# Mutating a minibinder against a DinB family protein

The target is a protein of the DinB family, and the binder is a helical miniprotein of 65 residues.

Target sequence: MEQFNHISDELRRLIVNWEQKLKGLSEEVITKNKNSQFRNIKQIVGHMVDSASNNTHRVIHLQYQKSPINFPDYANLGINDKWLAIQNYNQKDWQELVQLWKHANLHFCHVIENIDPSKLRNIWIAATRQEISLKAMIEDFPRHFKLHLNEIDELIKVD

Starting binder: MSKEEKEKKKRRSNLLYKQKAYLIIRAGLLAGLTDDQIVSIVKTALPKLEGAEEFVRETILSLQN

The two are predicted to dock like this:
């Protein structure tokens, strides 16, 4: 099924372009300024790794478990701050982090290109009790991905 | 002041408003306020924040993702 190819194509293009931009950033630029949630660029990129990883797992679980499913929400109020503290991305080598970011998101692209179409209406129940289908979750991912890229761009331009 | 310097000052100010807005958004969610109530509070408290409604709604979505 090719239903999500335009999504994965857009993500792959963004990953290629932004890998080059991210690789060229200095240690000062990636640590100095903080976004609205008080995260520097290094932490934003780390959060994007966590987002790719968690969404890949959600896509997988939605294809083999009985619908609806409950899946631990890593983003609920304050939980992703705990994830950032435990992940300790600020101590990680920047170039290694950019590669982890690249490959985590490329793997998400791979997974959404190979979905069983009979599972698209399978549902997980978010912490807000909202029912979210596999299809809807995938269609929303680019918005979240681009939101964080825009945050990084904003922090680059502040200086 | 040059055009470039004026634009940088505006971006810095808007970033500071976004940080203040985030604290309001988080407090509102913990207090059980609706998205519309939080938008209203942010607009009232931070009238100079450009794009406040879009920012509030995107921030709430990001806190659920």
């Amino acid at each position: 099924m090719e239903q999500f190819n335009h999504i994965s194509d857009e993500l792959r293009r963004l990953i290629v372009n932004w890998e080059q931009k991210l690789k060229g950033l200095s240690e000062e630029v990636i640590t100095k300024n903080k976004n609205s949630q008080f995260r520097n660029i290094k932490q934003i990129v780390g959060h994007m790794v966590d987002s790719a990883s968690n969404n890949t797992h959600r896509v997988i679980h939605l294809q083999y478990q009985k619908s609806p499913i409950n899946f631990p929400d890593y983003a609920n109020l304050g939980i992703n701050d705990k994830w950032l503290a435990i992940q300790n991305y600020n101590q990680k080598d920047w170039q290694e982090l950019v590669q982890l970011w690249k490959h985590a998101n490329l793997h998400f692209c791979h997974v959404i290109e190979n979905i069983d179409p009979s599972k698209l209406r399978n549902i997980w129940i978010a912490a807000t009790r909202q029912e979210i289908s596999l299809k809807a979750m995938i269609e929303d991912f680019p918005r979240h991905f681009k939101l964080h890229l825009n945050e990084i761009d904003e922090l680059i331009k502040v200086d | 002041m040059s055009k470039e310097e004026k634009e940088k000052k505006k971006r810095r100010s808007n970033l500071l408003y976004k940080q203040k807005a985030y604290l309001i958004i988080r407090a509102g969610l913990l207090a059980g306020l609706t998205d519309d109530q939080i938008v209203s509070i942010v607009k009232t408290a931070l009238p100079k924040l450009e794009g406040a409604e879009e920012f509030v709604r995107e921030t709430i979505l990001s806190l659920q993702n």

The target's site includes a loop running from N33 to F38, a patch around L77, and a helical stretch from D140 that leads to the terminal D159. The binder meets it with its first and third helices. All structures and binding effects described here are computed, not measured. Each candidate is built on the current lead and compared with it.

## K to E at position 8, E to W at position 58

This candidate is a poorer predicted binder than the start. In the first helix, E8 loses the lysine's hydrogen bond to the backbone of target D159. In the third, W58 still rests against target L147 but cannot form a salt bridge with R143. Either loss could be responsible.

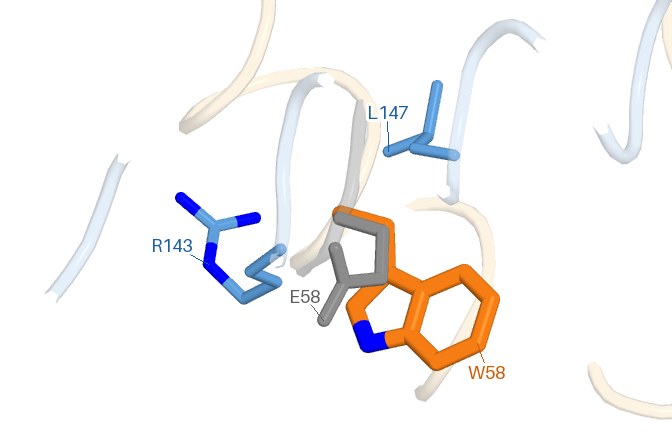
E to W at position 58 beside target R143 and L147, with the old side chain gray, the new one orange and target residues blue. These views use one predicted model apiece and draw its polar contacts as dashes; the text goes by what most predictions agree on, which may be fewer bonds.

## Q to R at position 19, E to K at position 58

The calculation strongly disfavors this pair and finds no reliable binding arrangement. Binder Q19 normally hydrogen-bonds to the backbone of target K34 and N35, where arginine may be too long. Lysine at 58 would bring a positive charge toward target R143.

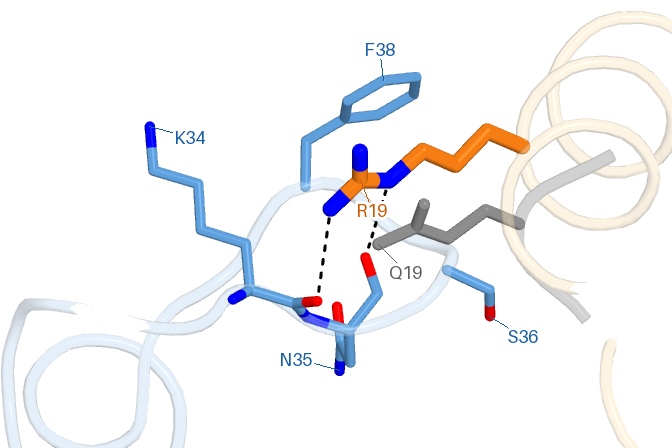
Q to R at position 19, with target K34, N35, S36 and F38.

## L to N at position 15, Y to Q at position 22

A much weaker binder is expected, and its placement is uncertain. In the lead, L15 lies against target N35 and L155, while Y22 covers target S36, Q37 and F38. Smaller, polar side chains probably sacrifice much of this packing.

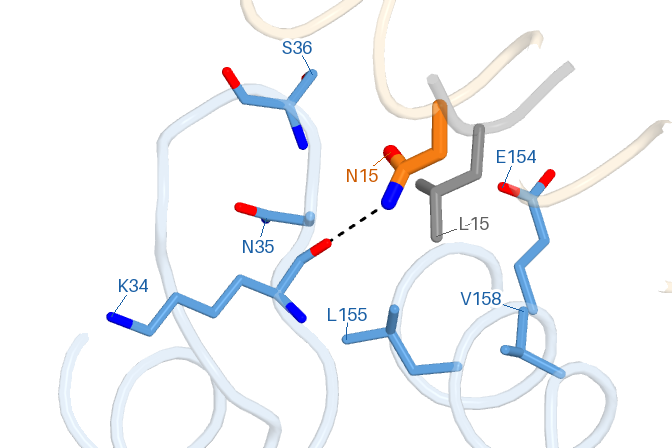
L to N at position 15, with target residues including N35 and L155.

## R to K at position 12, Q to S at position 64

Predicted binding is essentially unchanged, so the start remains the lead. K12 trades a hydrogen bond to the backbone of target V158 for a salt bridge with D159. S64 only grazes target T128 and its surroundings, suggesting that the glutamine contributes little.

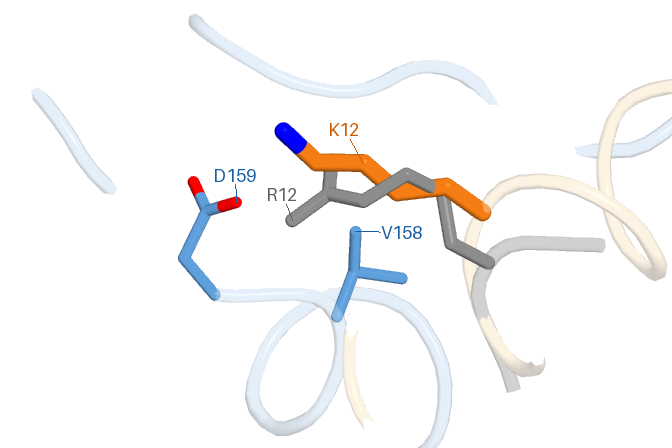
R to K at position 12, with target V158 and D159.

## Q to F at position 64

This mutation gives a better predicted binder and is carried forward. Near the end of the third helix, F64 keeps the contact with target T128 and also reaches L77, a hydrophobic partner that plausibly suits a ring better than an amide. Elsewhere, binder R12 switches its polar contact from the target's V158 backbone to D159.

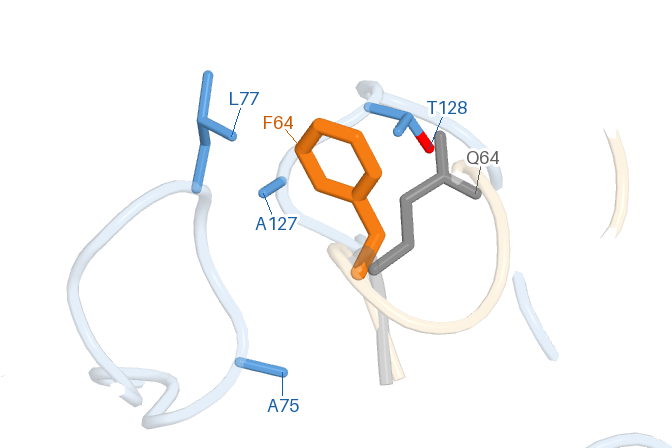
Q to F at position 64, with target A75, L77, A127 and T128.

## L to I at position 23, L to F at 29, E to A at 58, F to L at 64

Together these are disfavored by the calculation. I23 still touches target F38, and F29 gains contact with target L77. However, L64 no longer reaches L77, and A58 gives up the salt bridge to target R143. Those losses may outweigh the new packing.

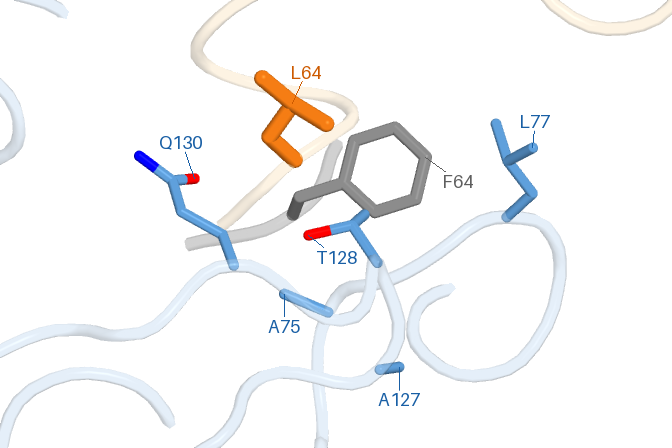
F to L at position 64, with target residues including L77 and T128.

## L to F at position 61, S to D at position 62

The candidate is expected to be a stronger binder and becomes the current lead. F61 extends the leucine's contact with target R143 to Q130 and D140. Where serine made only glancing contacts, D62 forms a salt bridge with R143, though it sits near the like charge of D140. The backbone of binder N65 also gains a hydrogen bond to target R58. Neither mutation can be credited alone.

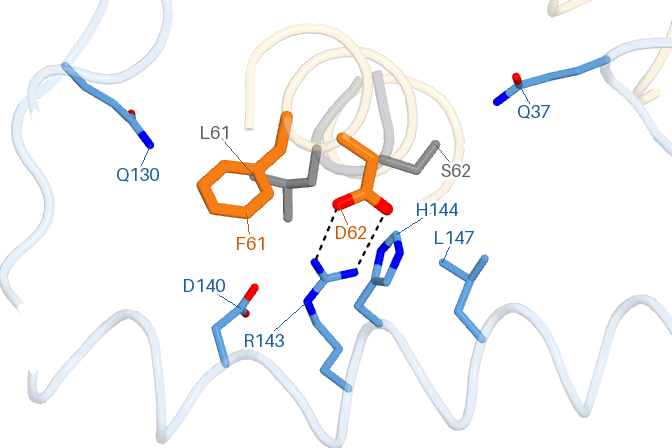
L to F at position 61 and S to D at 62, with target residues including Q130, D140 and R143.

## R to W at position 11

The calculation shows no real preference, and R11 stays. Tryptophan keeps the packing against target K157 but loses the hydrogen bond to its backbone. Binder R12 regains its bond to the target's V158 backbone, which may compensate.

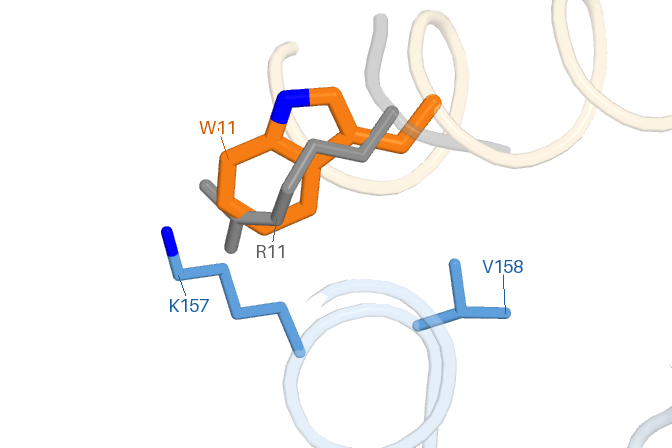
R to W at position 11, with target K157 and V158.

## R to Y at position 11, Y to I at position 22

This is a far poorer predicted binder. Y11 moves from target K157 to E154 and V158, I22 fails to reach target F38, and binder K18 loses its salt bridge to E154. Since position 11 tolerates tryptophan, the missing ring at 22 is the likelier cause, though it is not tested alone.

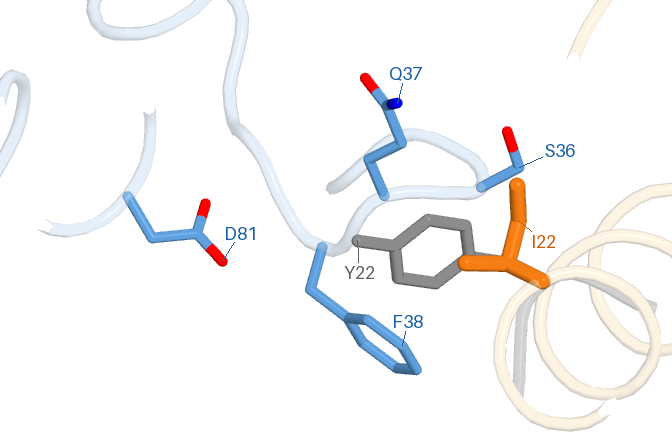
Y to I at position 22, with target S36, Q37, F38 and D81.

## F to L at position 61, F to N at position 64

Expected binding is much weaker, and the binder docks differently. L61 has no lasting contact, while N64 leaves the target's L77 patch for R143 and L147. The two rings may help hold the third helix in place.

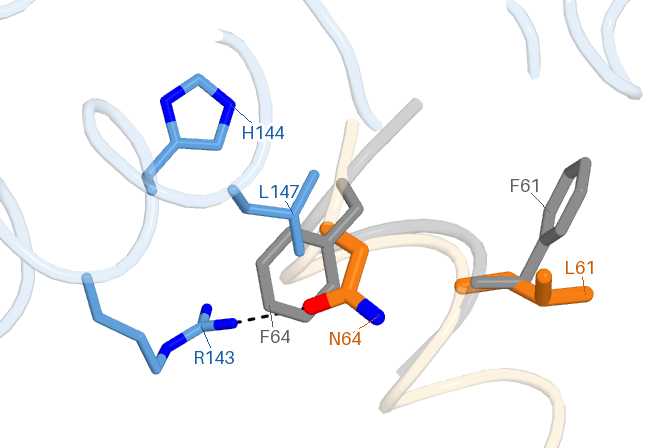
F to L at position 61 and F to N at 64, with target R143, H144 and L147 and the old binder laid onto the new pose.

## Q to N at position 19, F to E at position 64

These mutations are heavily disfavored in the calculation. The shorter N19 still bonds to the backbone of target N35, but no longer to K34. E64 abandons target L77 and A127, a nonpolar surface ill suited to a charge, despite gaining a backbone hydrogen bond to N76. The salt bridge from binder E58 to target R143 also disappears.

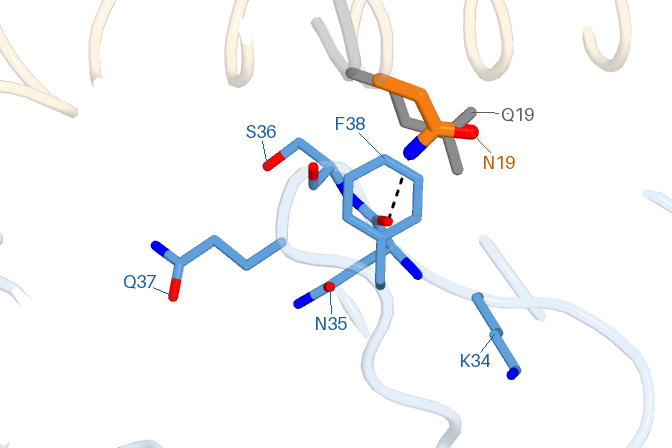
Q to N at position 19, with the target loop from K34 to F38.

## K to N at position 18

Asparagine makes a poorer predicted binder. The lysine forms a salt bridge with target E154, whereas the short, neutral N18 merely brushes target S36. As a lone mutation, this is good evidence that the charge pair matters.

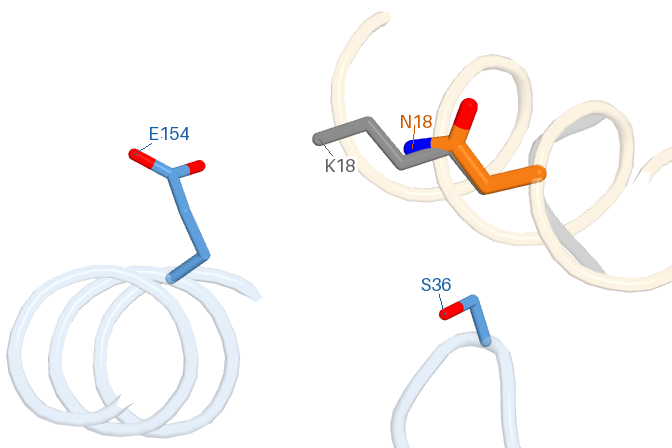
K to N at position 18, with target S36 and E154.

## S to T at position 2, T to S at 34, T to V at 44, E to K at 54

The calculation favors this set, which joins the current lead. Binder positions 2 and 34 lie in loops, 44 in the second helix and 54 in the third, and none has a lasting target contact before or after. Binder R12 gains packing against target V158, but the contacts do not really explain the improvement.

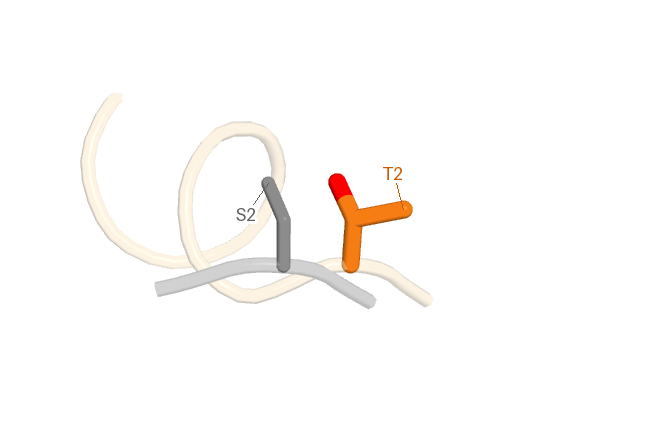
S to T at position 2, with no target residue close enough to draw.

## L to H at position 15

With histidine, the design is expected to be a much weaker binder. H15 bonds to the backbone of target K34 and touches V158, but loses the leucine's packing on N35 and L155. Binder R11 also lets go of target K157. A new hydrogen bond apparently cannot replace the hydrophobic fit here.

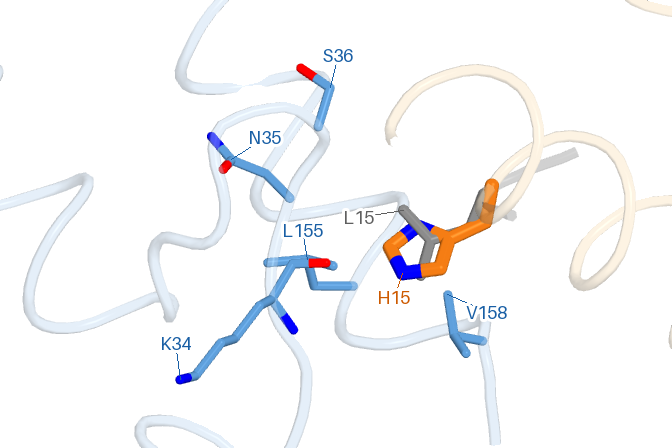
L to H at position 15, with target K34, N35, S36, L155 and V158.

## L to A at position 30, E to P at position 50

Predicted binding holds about level, and neither mutation is kept. Position 30 in the first helix and position 50 in a loop have no consistent target contact in either design, which probably explains the tolerance.

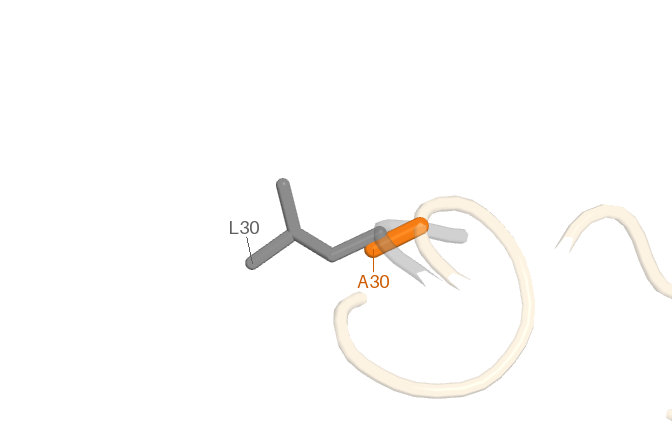
L to A at position 30, with no target residue near enough to show.

## F to I at position 55, E to P at position 58

The result is a much poorer predicted binder. I55 loses contact with target S36, and P58 with target R143 and L147. Proline may also distort the third helix, which would fit the loss of binder D62's contact with target H144 and binder N65's bond to target R58.

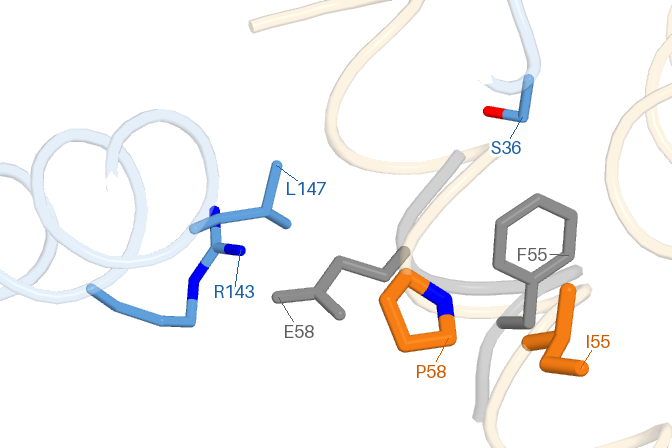
F to I at position 55 and E to P at 58, with target S36, R143 and L147.

## A to M at position 52

The calculation is indifferent to this mutation, so alanine stays. Neither side chain at this third-helix position engages the target.

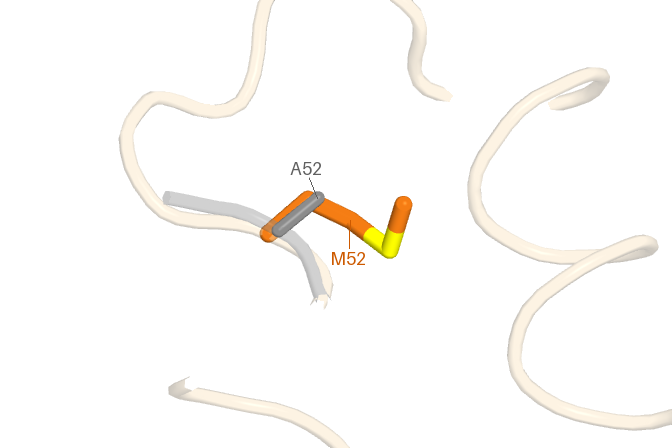
A to M at position 52, with no target residue within drawing range.

## L to Y at position 23

Tyrosine is strongly disfavored by the calculation. Both side chains pack against target F38, so the contacts leave the drop unexplained. The larger ring or its hydroxyl may fit poorly there.

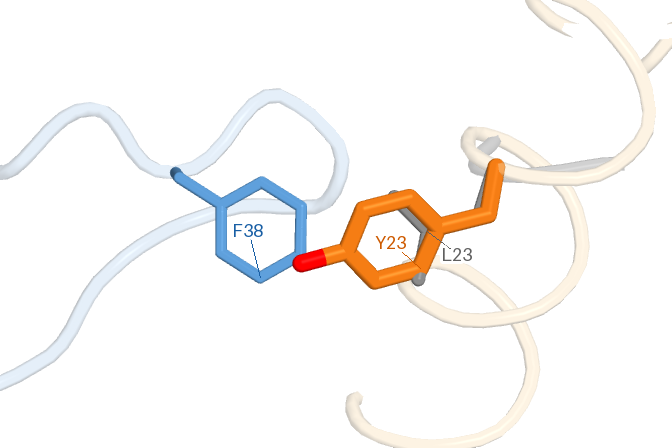
L to Y at position 23, with target F38.

## The resulting design

The best design carries F61, D62 and F64 at the interface, along with T2, S34, V44 and K54 away from it. It is a far better predicted binder than the start, and its interface is modelled with confidence.

Final binder: MTKEEKEKKKRRSNLLYKQKAYLIIRAGLLAGLSDDQIVSIVKVALPKLEGAEKFVRETIFDLFN

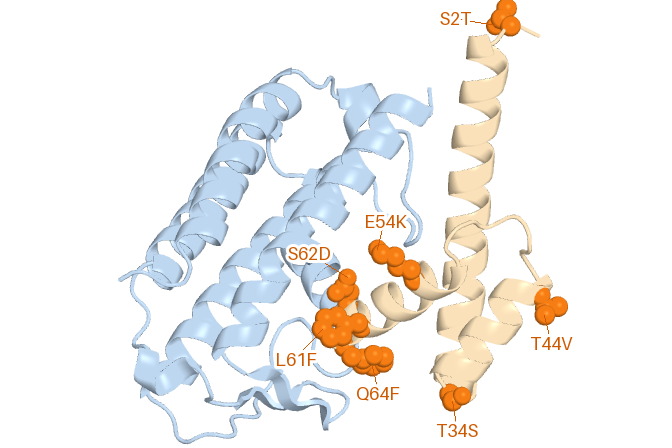
The final complex, with the target pale blue, the binder pale orange and side chains that differ from the start as orange spheres.

## What this target wants

On the binder's first helix, the predictions favor leucine at 15 against target L155, leucine at 23 against target F38, and lysine at 18 to pair with target E154. Single mutations support these choices and argue against histidine at 15, tyrosine at 23 and asparagine at 18. Combined mutations suggest keeping Q19 for the backbone of the target's K34 and N35, and Y22 for the loop around F38. Positions 11 and 12 appear more forgiving.

On the third helix, the calculation favors phenylalanine at 64 against target L77 and, as a pair, phenylalanine at 61 near target D140 and aspartate at 62 facing target R143. It also leans toward keeping F55 on target S36 and E58 paired with R143, although neither is changed alone. The predictions advise against stripping acidic residues from around R143, removing the aromatic rings, or putting proline within this helix.